The target is a RelE/StbE family addiction module toxin.

Target sequence: MLNAEYTKAFQRDIKRLKRKHVDFTELKNVIRLVLEDTDEAKETLRRRHRAHRLQGGEWERVVECHVGNAGDWLAVWIREDGTAWFLRTGTHEEIFGN

Starting nanobody (VHH), numbered sequentially along the chain: DVQLVESGGGLVQPGGSLRLSCAASGFTSGIRVMSWFRQAPGKEREFIGAIIIRFRFTYYAVSEKGRFTISRDNSKNTLYLQMNSLRPEDTAVYYCAASPRVGFLRDESSYAYWGQGTLVTVSS

The predicted pose of the binder on its target:
């Protein structure tokens, strides 16, 4: 089971989402699965949440997934030294836009 | 190709502070990660910390947490290392490194480009 760290950017993203009164159930499930780090948890992330490395070789260690079944909601993290660092959560534009 | 030039090294008394700079030039739009390493005389090069530029994510070696701060000026393509509460054991050549890829942040082999280093001497 991995340790969890949440960046300041991720925490700001969470505050933004709280103001919009979104349901955090699926995000909490994604976080739990990332931290569990079993083969079954990884498979669930791939199948249910479409987890994958970001496109292009330059981002090969950065992982993203879809939080919910509808809409544009992503979670982005990197694994380093037995820790999952949650980097961002939000829409494609919020995370990858200018 | 990317070139990295460190500056700001020098002699400082214990307890003092120093700010190192690493100016990046060339094809800098392709850089995804920048980092600081150091090498004390007779020791292996050790990781200090790194930044993933896109996410402004800074990651530090545990031993350096709280004394050293990494920041970056995007407009100048310059990485900084702010060092506080310096000790004689911080005496080393400090290296800037960069990569077009996000590899294992602590590993020297993850970085494609290296500066020549800048010497920091903390006299006891």

All structures and binding changes described here are computed predictions, and none has been checked by measurement.

## Variant 1: Phe57 to Ser

The starting design is the first reference. Its Phe57, in CDR2, lies against the target's Thr7, Ile78, Trp85 and Leu87. Swapping it for Ser is predicted to strengthen binding greatly, and this variant becomes the reference.

Ser57 still touches Thr7 and Leu87 and adds a hydrogen bond to the Leu87 backbone. Binder Ile52, Phe55 and Phe104 gain contacts with target Leu87, Ile95 and Glu80, respectively, while binder Arg54 and Tyr59 give some up. In this setting, the small side chain may let the loop settle differently against the target's strands.

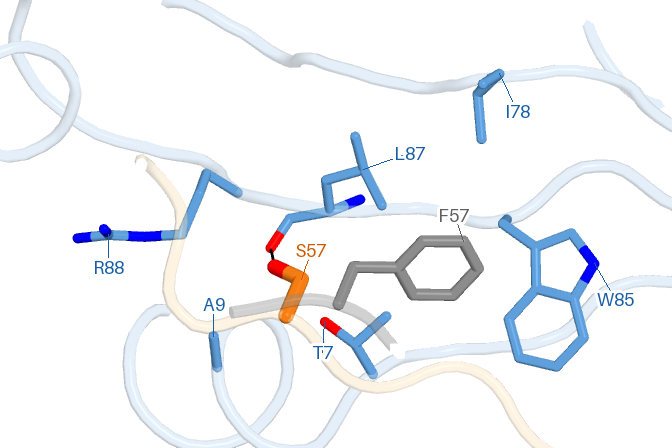
Phe57 to Ser near target Thr7, Trp85 and Leu87, with the old side chain gray, the new one orange and target residues blue. These views use one predicted model apiece and draw its polar contacts as dashes; a bond that most other predictions lack is treated as absent in the text.

## Variant 2: Arg56 to Ile

Binder Arg56, in CDR2, sits close to another positive charge, the target's Arg88. With Ile in its place the design ranks lower, so the reference keeps Arg.

Ile56 only grazes target Ala9 and Arg12. Removing a like-charge pairing would ordinarily be expected to help, and the contacts do not explain the decline.

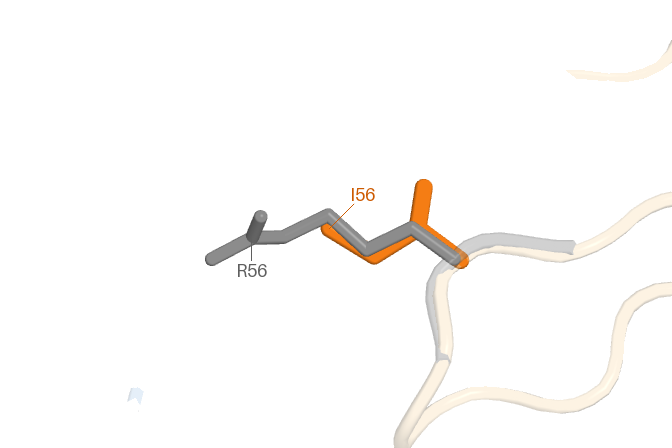
Arg56 to Ile, with no target residue close enough to be drawn.

## Variant 3: Arg101 to Tyr

In CDR3, Arg101 hydrogen-bonds to the backbone of target Gly57, rests on Glu58 and forms a salt bridge with Glu60. The modelled interaction gets weaker with Tyr here, and the swap is dropped.

Tyr101 retains only the Glu58 contact. A long, positive side chain probably suits this acidic loop better than a neutral ring does.

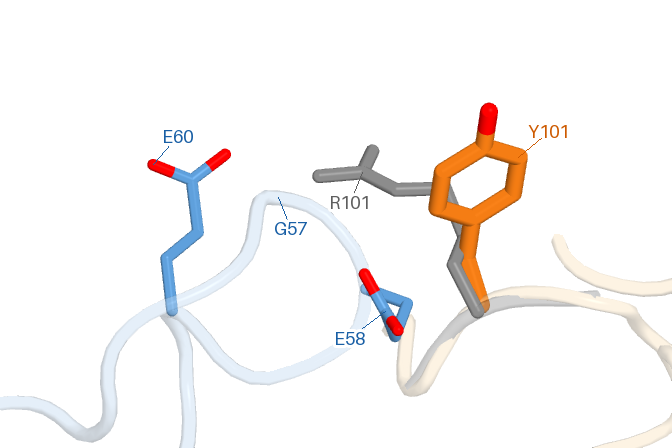
Arg101 to Tyr beside target Gly57, Glu58 and Glu60.

## Variant 4: Arg54 to Met and Arg106 to Ser

Two binder arginines change together. Arg54, which lies on target Trp59 and Phe96, becomes Met. Arg106, which has a backbone hydrogen bond to target Glu80 and a salt bridge with Asp81, becomes Ser. By the model, this variant is more likely to bind, and both swaps enter the reference.

Met54 touches the same aromatic rings, plausibly a good home for a flexible, uncharged side chain. Ser106 loses the salt bridge but keeps the backbone bond and adds a side-chain hydrogen bond to Glu80, which binder Tyr59 also touches again. Neither swap is tested alone, so the credit cannot be divided.

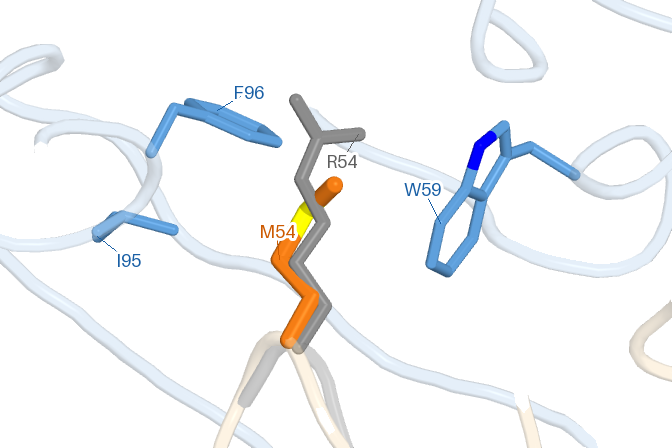
Arg54 to Met near target Trp59, Ile95 and Phe96.

## Variant 5: Ile52 to Thr

Ile52 of CDR2 makes a hydrophobic contact with target Leu87. Changing it to Thr is predicted to weaken binding sharply, and the reference stands.

The model cannot place this nanobody reliably, so there are no new contacts to interpret. Thr is branched like Ile but shorter and polar, which may make it a poor partner for leucine.

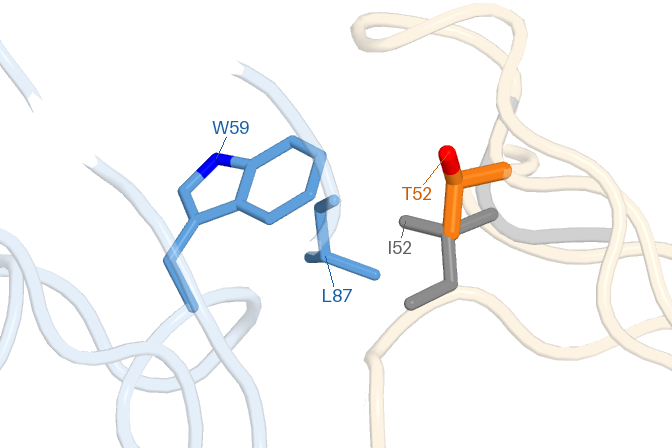
Ile52 to Thr, shown with target Trp59 and Leu87.

## Variant 6: Ile52 to Tyr and Val102 to Met

Here binder Ile52, the partner of target Leu87, becomes Tyr, while Val102 in CDR3 becomes Met. Val102 nestles against target Trp59 and Val62 and shares a backbone-to-backbone hydrogen bond with Glu58. The pair ranks far lower, and neither swap is kept.

The nanobody adopts a different pose. Tyr52 meets target Thr7, Ala9 and the Lys8 backbone, while Met102 lies on target Trp85 and Leu87 with a backbone hydrogen bond to Glu80. The original arrangement may lack room for one or both larger side chains.

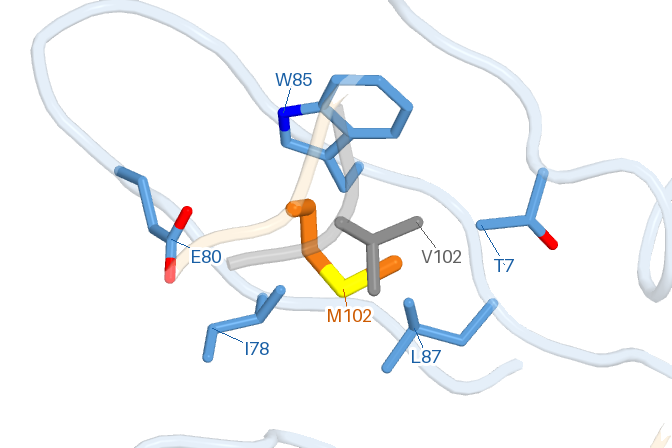
Val102 to Met, with the old binder laid onto the new pose, near target Glu80, Trp85 and Leu87.

## Variant 7: Val102 to His

This time Val102 alone changes, putting His at the binder position that meets target Glu58, Trp59 and Val62. The modelled interface deteriorates badly, so Val stays.

His102 still touches Val62, but its hydrogen bonds go to target Glu60 and the Arg61 backbone. Binder Arg32 also loses its hold on Glu58 and Trp59. The larger, polar ring seems to shift how CDR3 lines up with the target loop, and the new bonds apparently do not compensate.

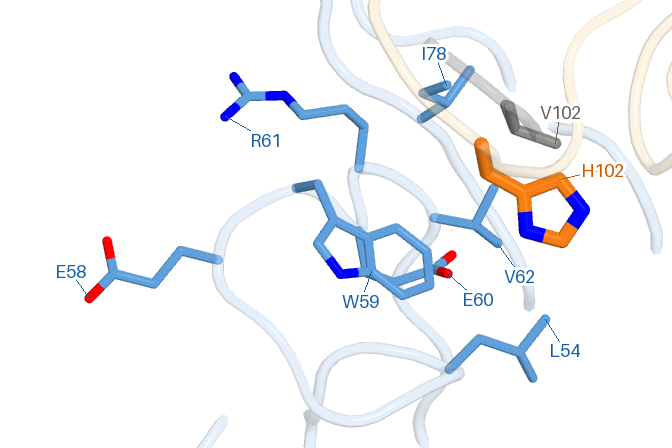
Val102 to His among target Glu58, Trp59, Glu60, Arg61 and Val62.

## Variant 8: Ser106 to Ile

Binder Ser106 hydrogen-bonds to target Glu80 through both backbone and side chain. Ile at this position makes the design much less likely to bind, by the model, and is not carried forward.

The backbone bond survives, but Ile106 has no hydroxyl and presses a hydrocarbon group against target Glu80 and Asp81. Binder Tyr59 also slips off Glu80. Covering acidic residues without offering a polar side chain is the likely cost.

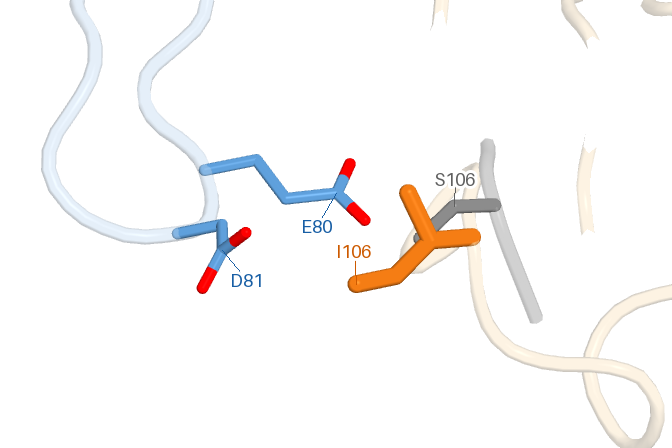
Ser106 to Ile next to target Glu80 and Asp81.

## Variant 9: Arg32 to Glu

Arg32, in CDR1, lies along target Glu58 and Trp59 and forms a salt bridge with Glu58. Reversing its charge with Glu makes the modelled interaction much weaker, leaving the reference unchanged.

Glu32 still touches both residues, but now puts a negative charge beside Glu58. Since the local packing persists, the switch from attraction to repulsion is the simplest explanation.

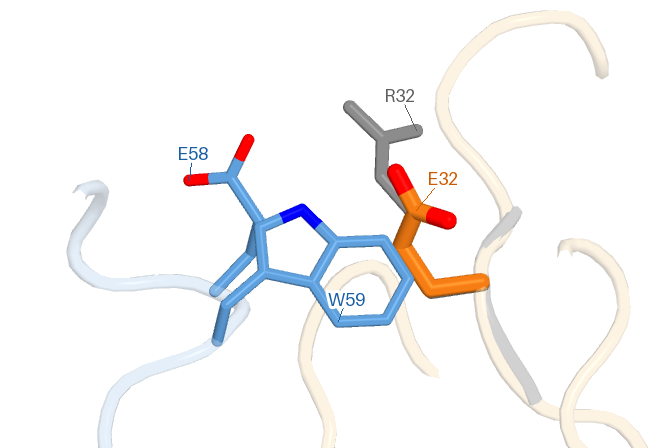
Arg32 to Glu beside target Glu58 and Trp59.

## Variant 10: Met54 to Arg and Phe104 to Ser

Binder Met54, on target Trp59 and Phe96, returns to Arg. At the same time Phe104 of CDR3, which leans on target Arg61 and Glu80, becomes Ser. Together they are predicted to weaken binding greatly, and both are set aside.

Arg54 keeps the aromatic contacts. Ser104 hydrogen-bonds to Glu80 but no longer reaches Arg61, and binder Arg101 loses its salt bridge with target Glu60. Removing the broad Phe ring may matter, though its effect cannot be separated from that of Arg54.

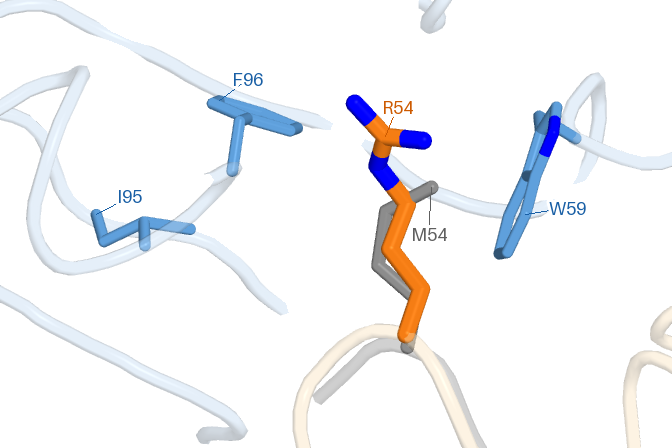
Met54 to Arg near target Trp59, Ile95 and Phe96.

## Variant 11: Tyr59 to His

The binder's Tyr59 touches target Glu80 and Trp85. With His there, the design ranks about the same, and the reference retains Tyr.

His59 stays against Trp85 and hydrogen-bonds to it, so either ring appears adequate. The hydrogen bond from binder Ser57 to target Leu87 disappears, as does the salt bridge from binder Arg101 to target Glu60, suggesting that neither is indispensable.

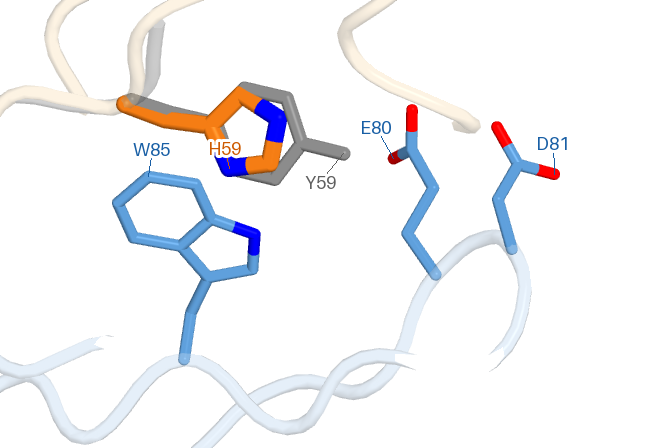
Tyr59 to His with target Glu80, Asp81 and Trp85.

## Variant 12: Ile52 to Val

Swapping binder Ile52 for Val trims one carbon from the side chain that meets target Leu87. The modelled interface deteriorates, and Ile remains.

Val52 loses Leu87 and only brushes target Trp59, while binder Tyr59 loses target Glu80. Both Val and the similarly sized Thr fall short of Ile, which suggests that reach matters. The steeper drop with Thr points to an added cost of polarity.

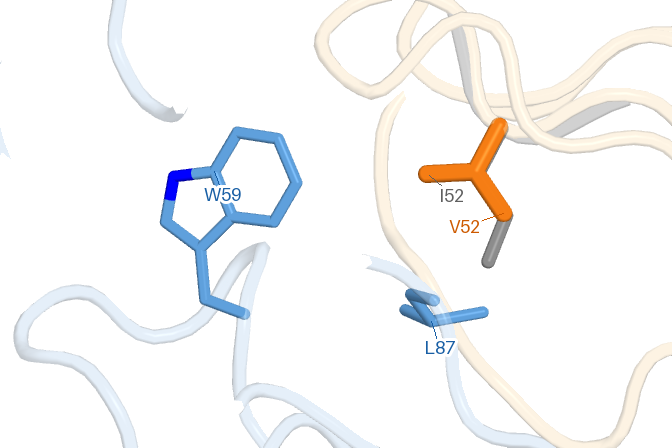
Ile52 to Val near target Trp59 and Leu87.

## Variant 13: Val102 to Gln and Gly103 to Tyr

These swaps alter neighbours in CDR3. Val102, which engages target Glu58, Trp59 and Val62, becomes Gln, and Gly103, whose backbone hydrogen-bonds to target Arg61, becomes Tyr. The model rates the variant far less likely to bind, so the reference holds.

No dependable binding arrangement emerges. Extra bulk could be hard to fit where the binder's backbone runs so close to the target, but neither swap can be singled out.

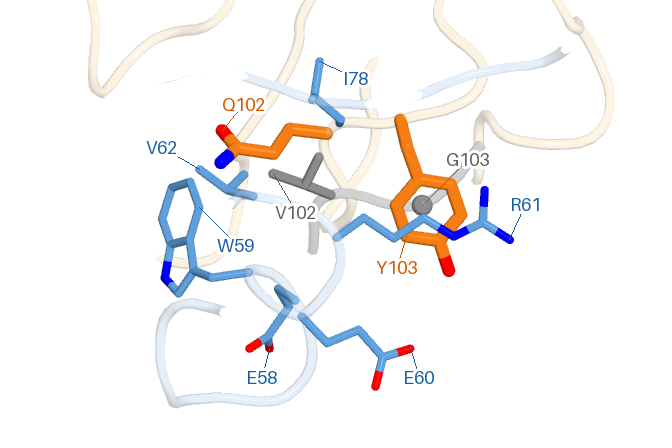
Val102 to Gln and Gly103 to Tyr, shown with target Glu58, Trp59, Arg61 and Val62.

## Variant 14: Ser57 to Phe

Binder Ser57, which touches target Thr7 and Leu87 and bonds to the Leu87 backbone, goes back to Phe. Predicted binding is essentially unchanged, and Ser stays in the reference.

Phe57 contacts target Thr7, Trp85 and Leu87 in a shifted pose, with binder Arg32 moving from target Glu58 and Trp59 to Gln55 and Glu60. The large gap in variant 1 therefore seems to depend on context. Binder positions 54 and 106 have changed since then, and the design may now accommodate the ring by shifting.

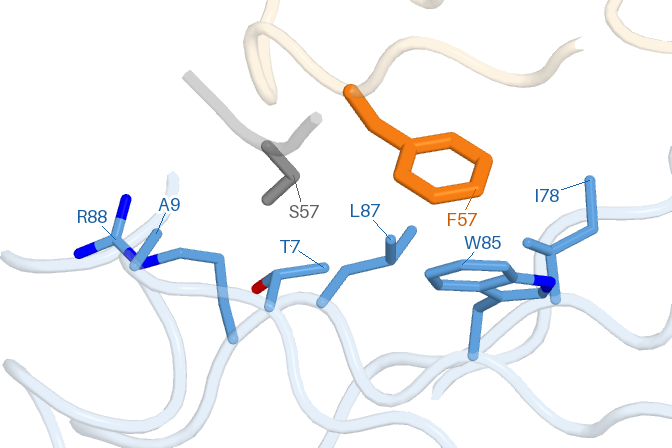
Ser57 to Phe near target Thr7, Trp85 and Leu87.

## Variant 15: Phe104 to Asn

Binder Phe104, spanning target Arg61 and Glu80, is now swapped on its own for Asn. This variant ranks far lower and is discarded.

Asn104 keeps Glu80 but loses Arg61, as Ser did in variant 10. A salt bridge appears between binder Lys65 and target Glu5 without rescuing the design. A flat aromatic face against the arginine is probably what the small polar residues fail to supply.

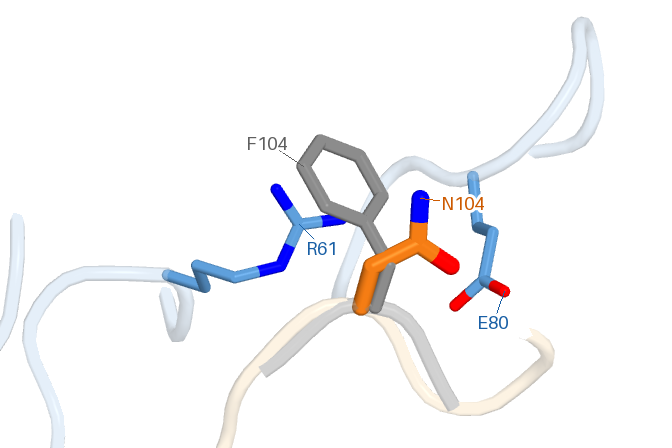
Phe104 to Asn beside target Arg61 and Glu80.

## Variant 16: Met54 to Trp

Trp replaces binder Met54 against the rings of target Trp59 and Phe96. The modelled interaction gets far weaker, and Met is retained.

Trp54 touches the same residues, and binder Ile52 even gains a contact with Trp59, so the contacts offer no clear explanation. A rigid, bulky ring may simply fit less comfortably than flexible Met.

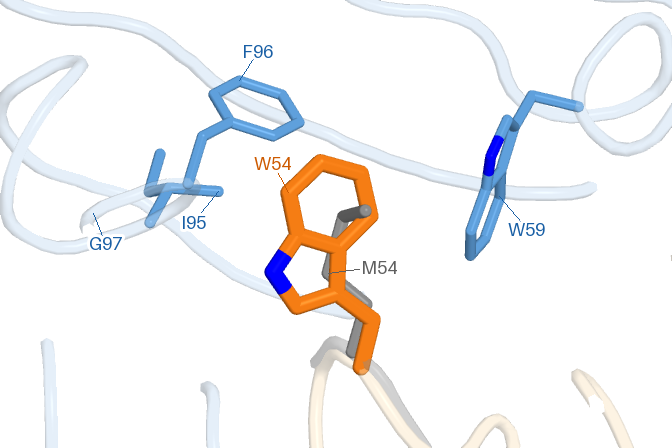
Met54 to Trp near target Trp59, Ile95 and Phe96.

## Variant 17: Thr58 to Val

Thr58 of CDR2 makes only glancing contact with target Thr7 and Trp85, and Val exchanges its hydroxyl for a methyl group. The modelled interface improves, making this variant the reference.

Val58 is just as peripheral, so direct contacts do not account for the gain. It might support the local shape of CDR2, but that is conjecture.

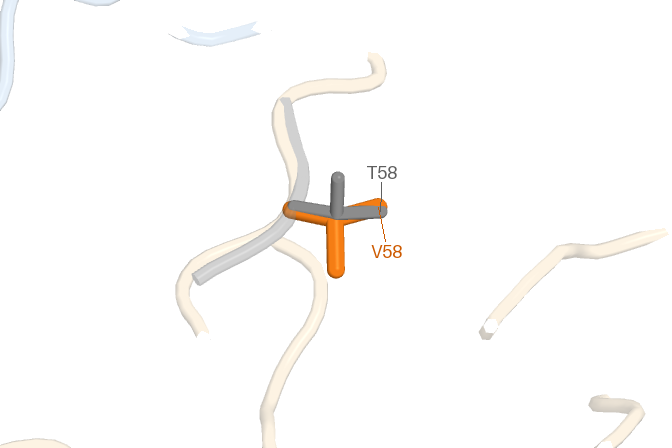
Thr58 to Val, with no target residue near enough to be shown.

## Variant 18: Arg101 to Tyr and Phe104 to Glu

Binder Arg101, which engages target Gly57, Glu58 and Glu60, becomes Tyr, while binder Phe104, on target Arg61 and Glu80, becomes Glu. The combination is predicted to weaken binding severely, and neither swap is adopted.

Tyr101 again keeps only Glu58. Glu104 forms a salt bridge with Arg61 but also lands near the target's negative Glu80 and Asp81. Tyr101 alone brought a more moderate decline in an earlier reference, so repulsion and the missing Phe ring probably add to the cost.

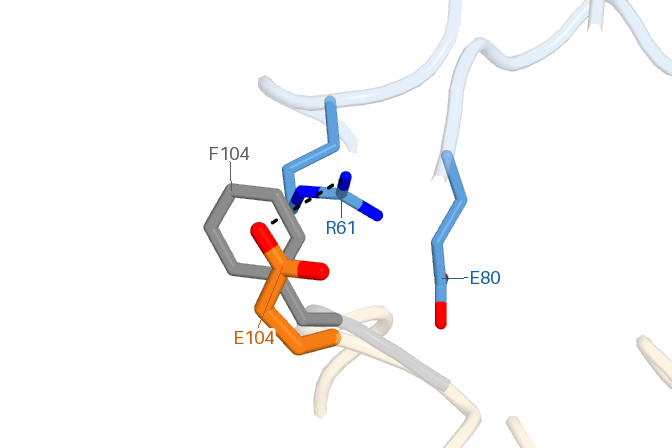
Phe104 to Glu beside target Arg61 and Glu80.

## Variant 19: Arg32 to Gly

Swapping binder Arg32 for Gly removes the side chain that pairs with target Glu58 and rests on Trp59. By the model, the design is much less likely to bind, and Arg stays.

Gly32 scarcely reaches Trp59, and binder Phe55 loses its contact with that ring too. Alongside variant 9, this suggests that avoiding repulsion is not enough: the arginine's charge and reach appear to contribute, although Gly may also loosen CDR1.

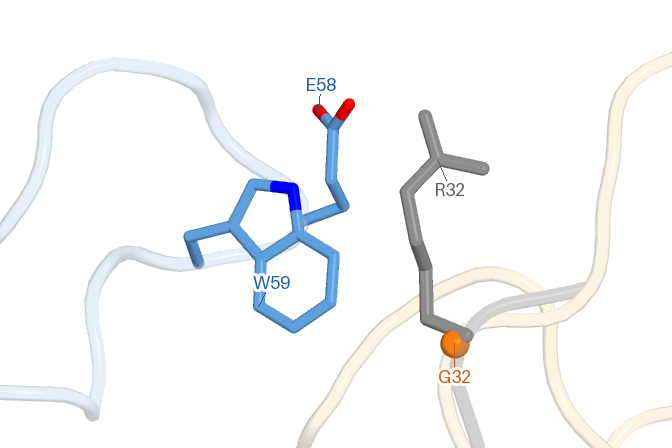
Arg32 to Gly near target Glu58 and Trp59.

## What this target wants from a binder

The best design overall is variant 17, which ranks far higher than the start and has a confidently predicted interface. It carries Arg54 to Met, Phe57 to Ser, Thr58 to Val and Arg106 to Ser.

Final sequence: DVQLVESGGGLVQPGGSLRLSCAASGFTSGIRVMSWFRQAPGKEREFIGAIIIMFRSVYYAVSEKGRFTISRDNSKNTLYLQMNSLRPEDTAVYYCAASPRVGFLSDESSYAYWGQGTLVTVSS

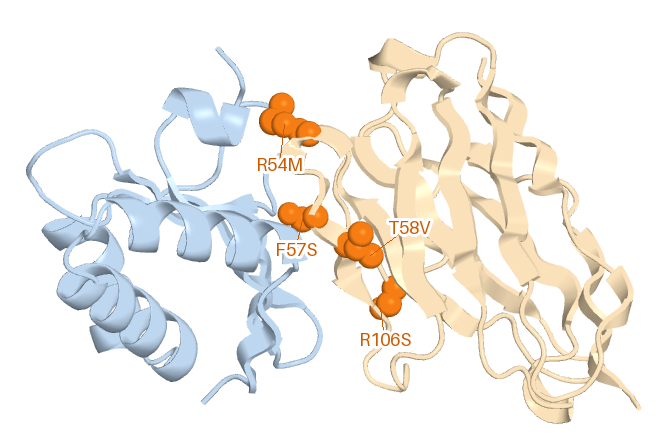
The whole final complex, with the target pale blue, the binder pale orange and side chains that differ from the start as orange spheres.

The predictions favor a hydrophobic centre supplied by CDR2. Binder Phe55, never varied here, sits among target Trp59, Val62, Val76, Leu87, Arg88, Ile95 and Phe96. Beside it, position 52 does best with the reach of Ile toward target Leu87, and position 54 with flexible Met against target Trp59 and Phe96. Binder Ser57 is favored in one background and roughly matched by Phe in another, Val58 helps for no evident reason, and position 59 accepts Tyr or His.

Along the target loop from Gly57 to Arg61, the model prefers long, positive side chains at binder positions 32 and 101, facing the glutamates. It also favors compact Val102, next to Gly103, where backbone hydrogen bonds join the chains, and aromatic Phe104 against target Arg61. At the target's Glu80 and Asp81, small, polar Ser106 hydrogen-bonds to both in the final model.

The predictions argue against acidic binder residues near either acidic patch, a hydrophobic side chain at 106, smaller residues at 32, 52 or 104, and extra bulk at 54 or around 102.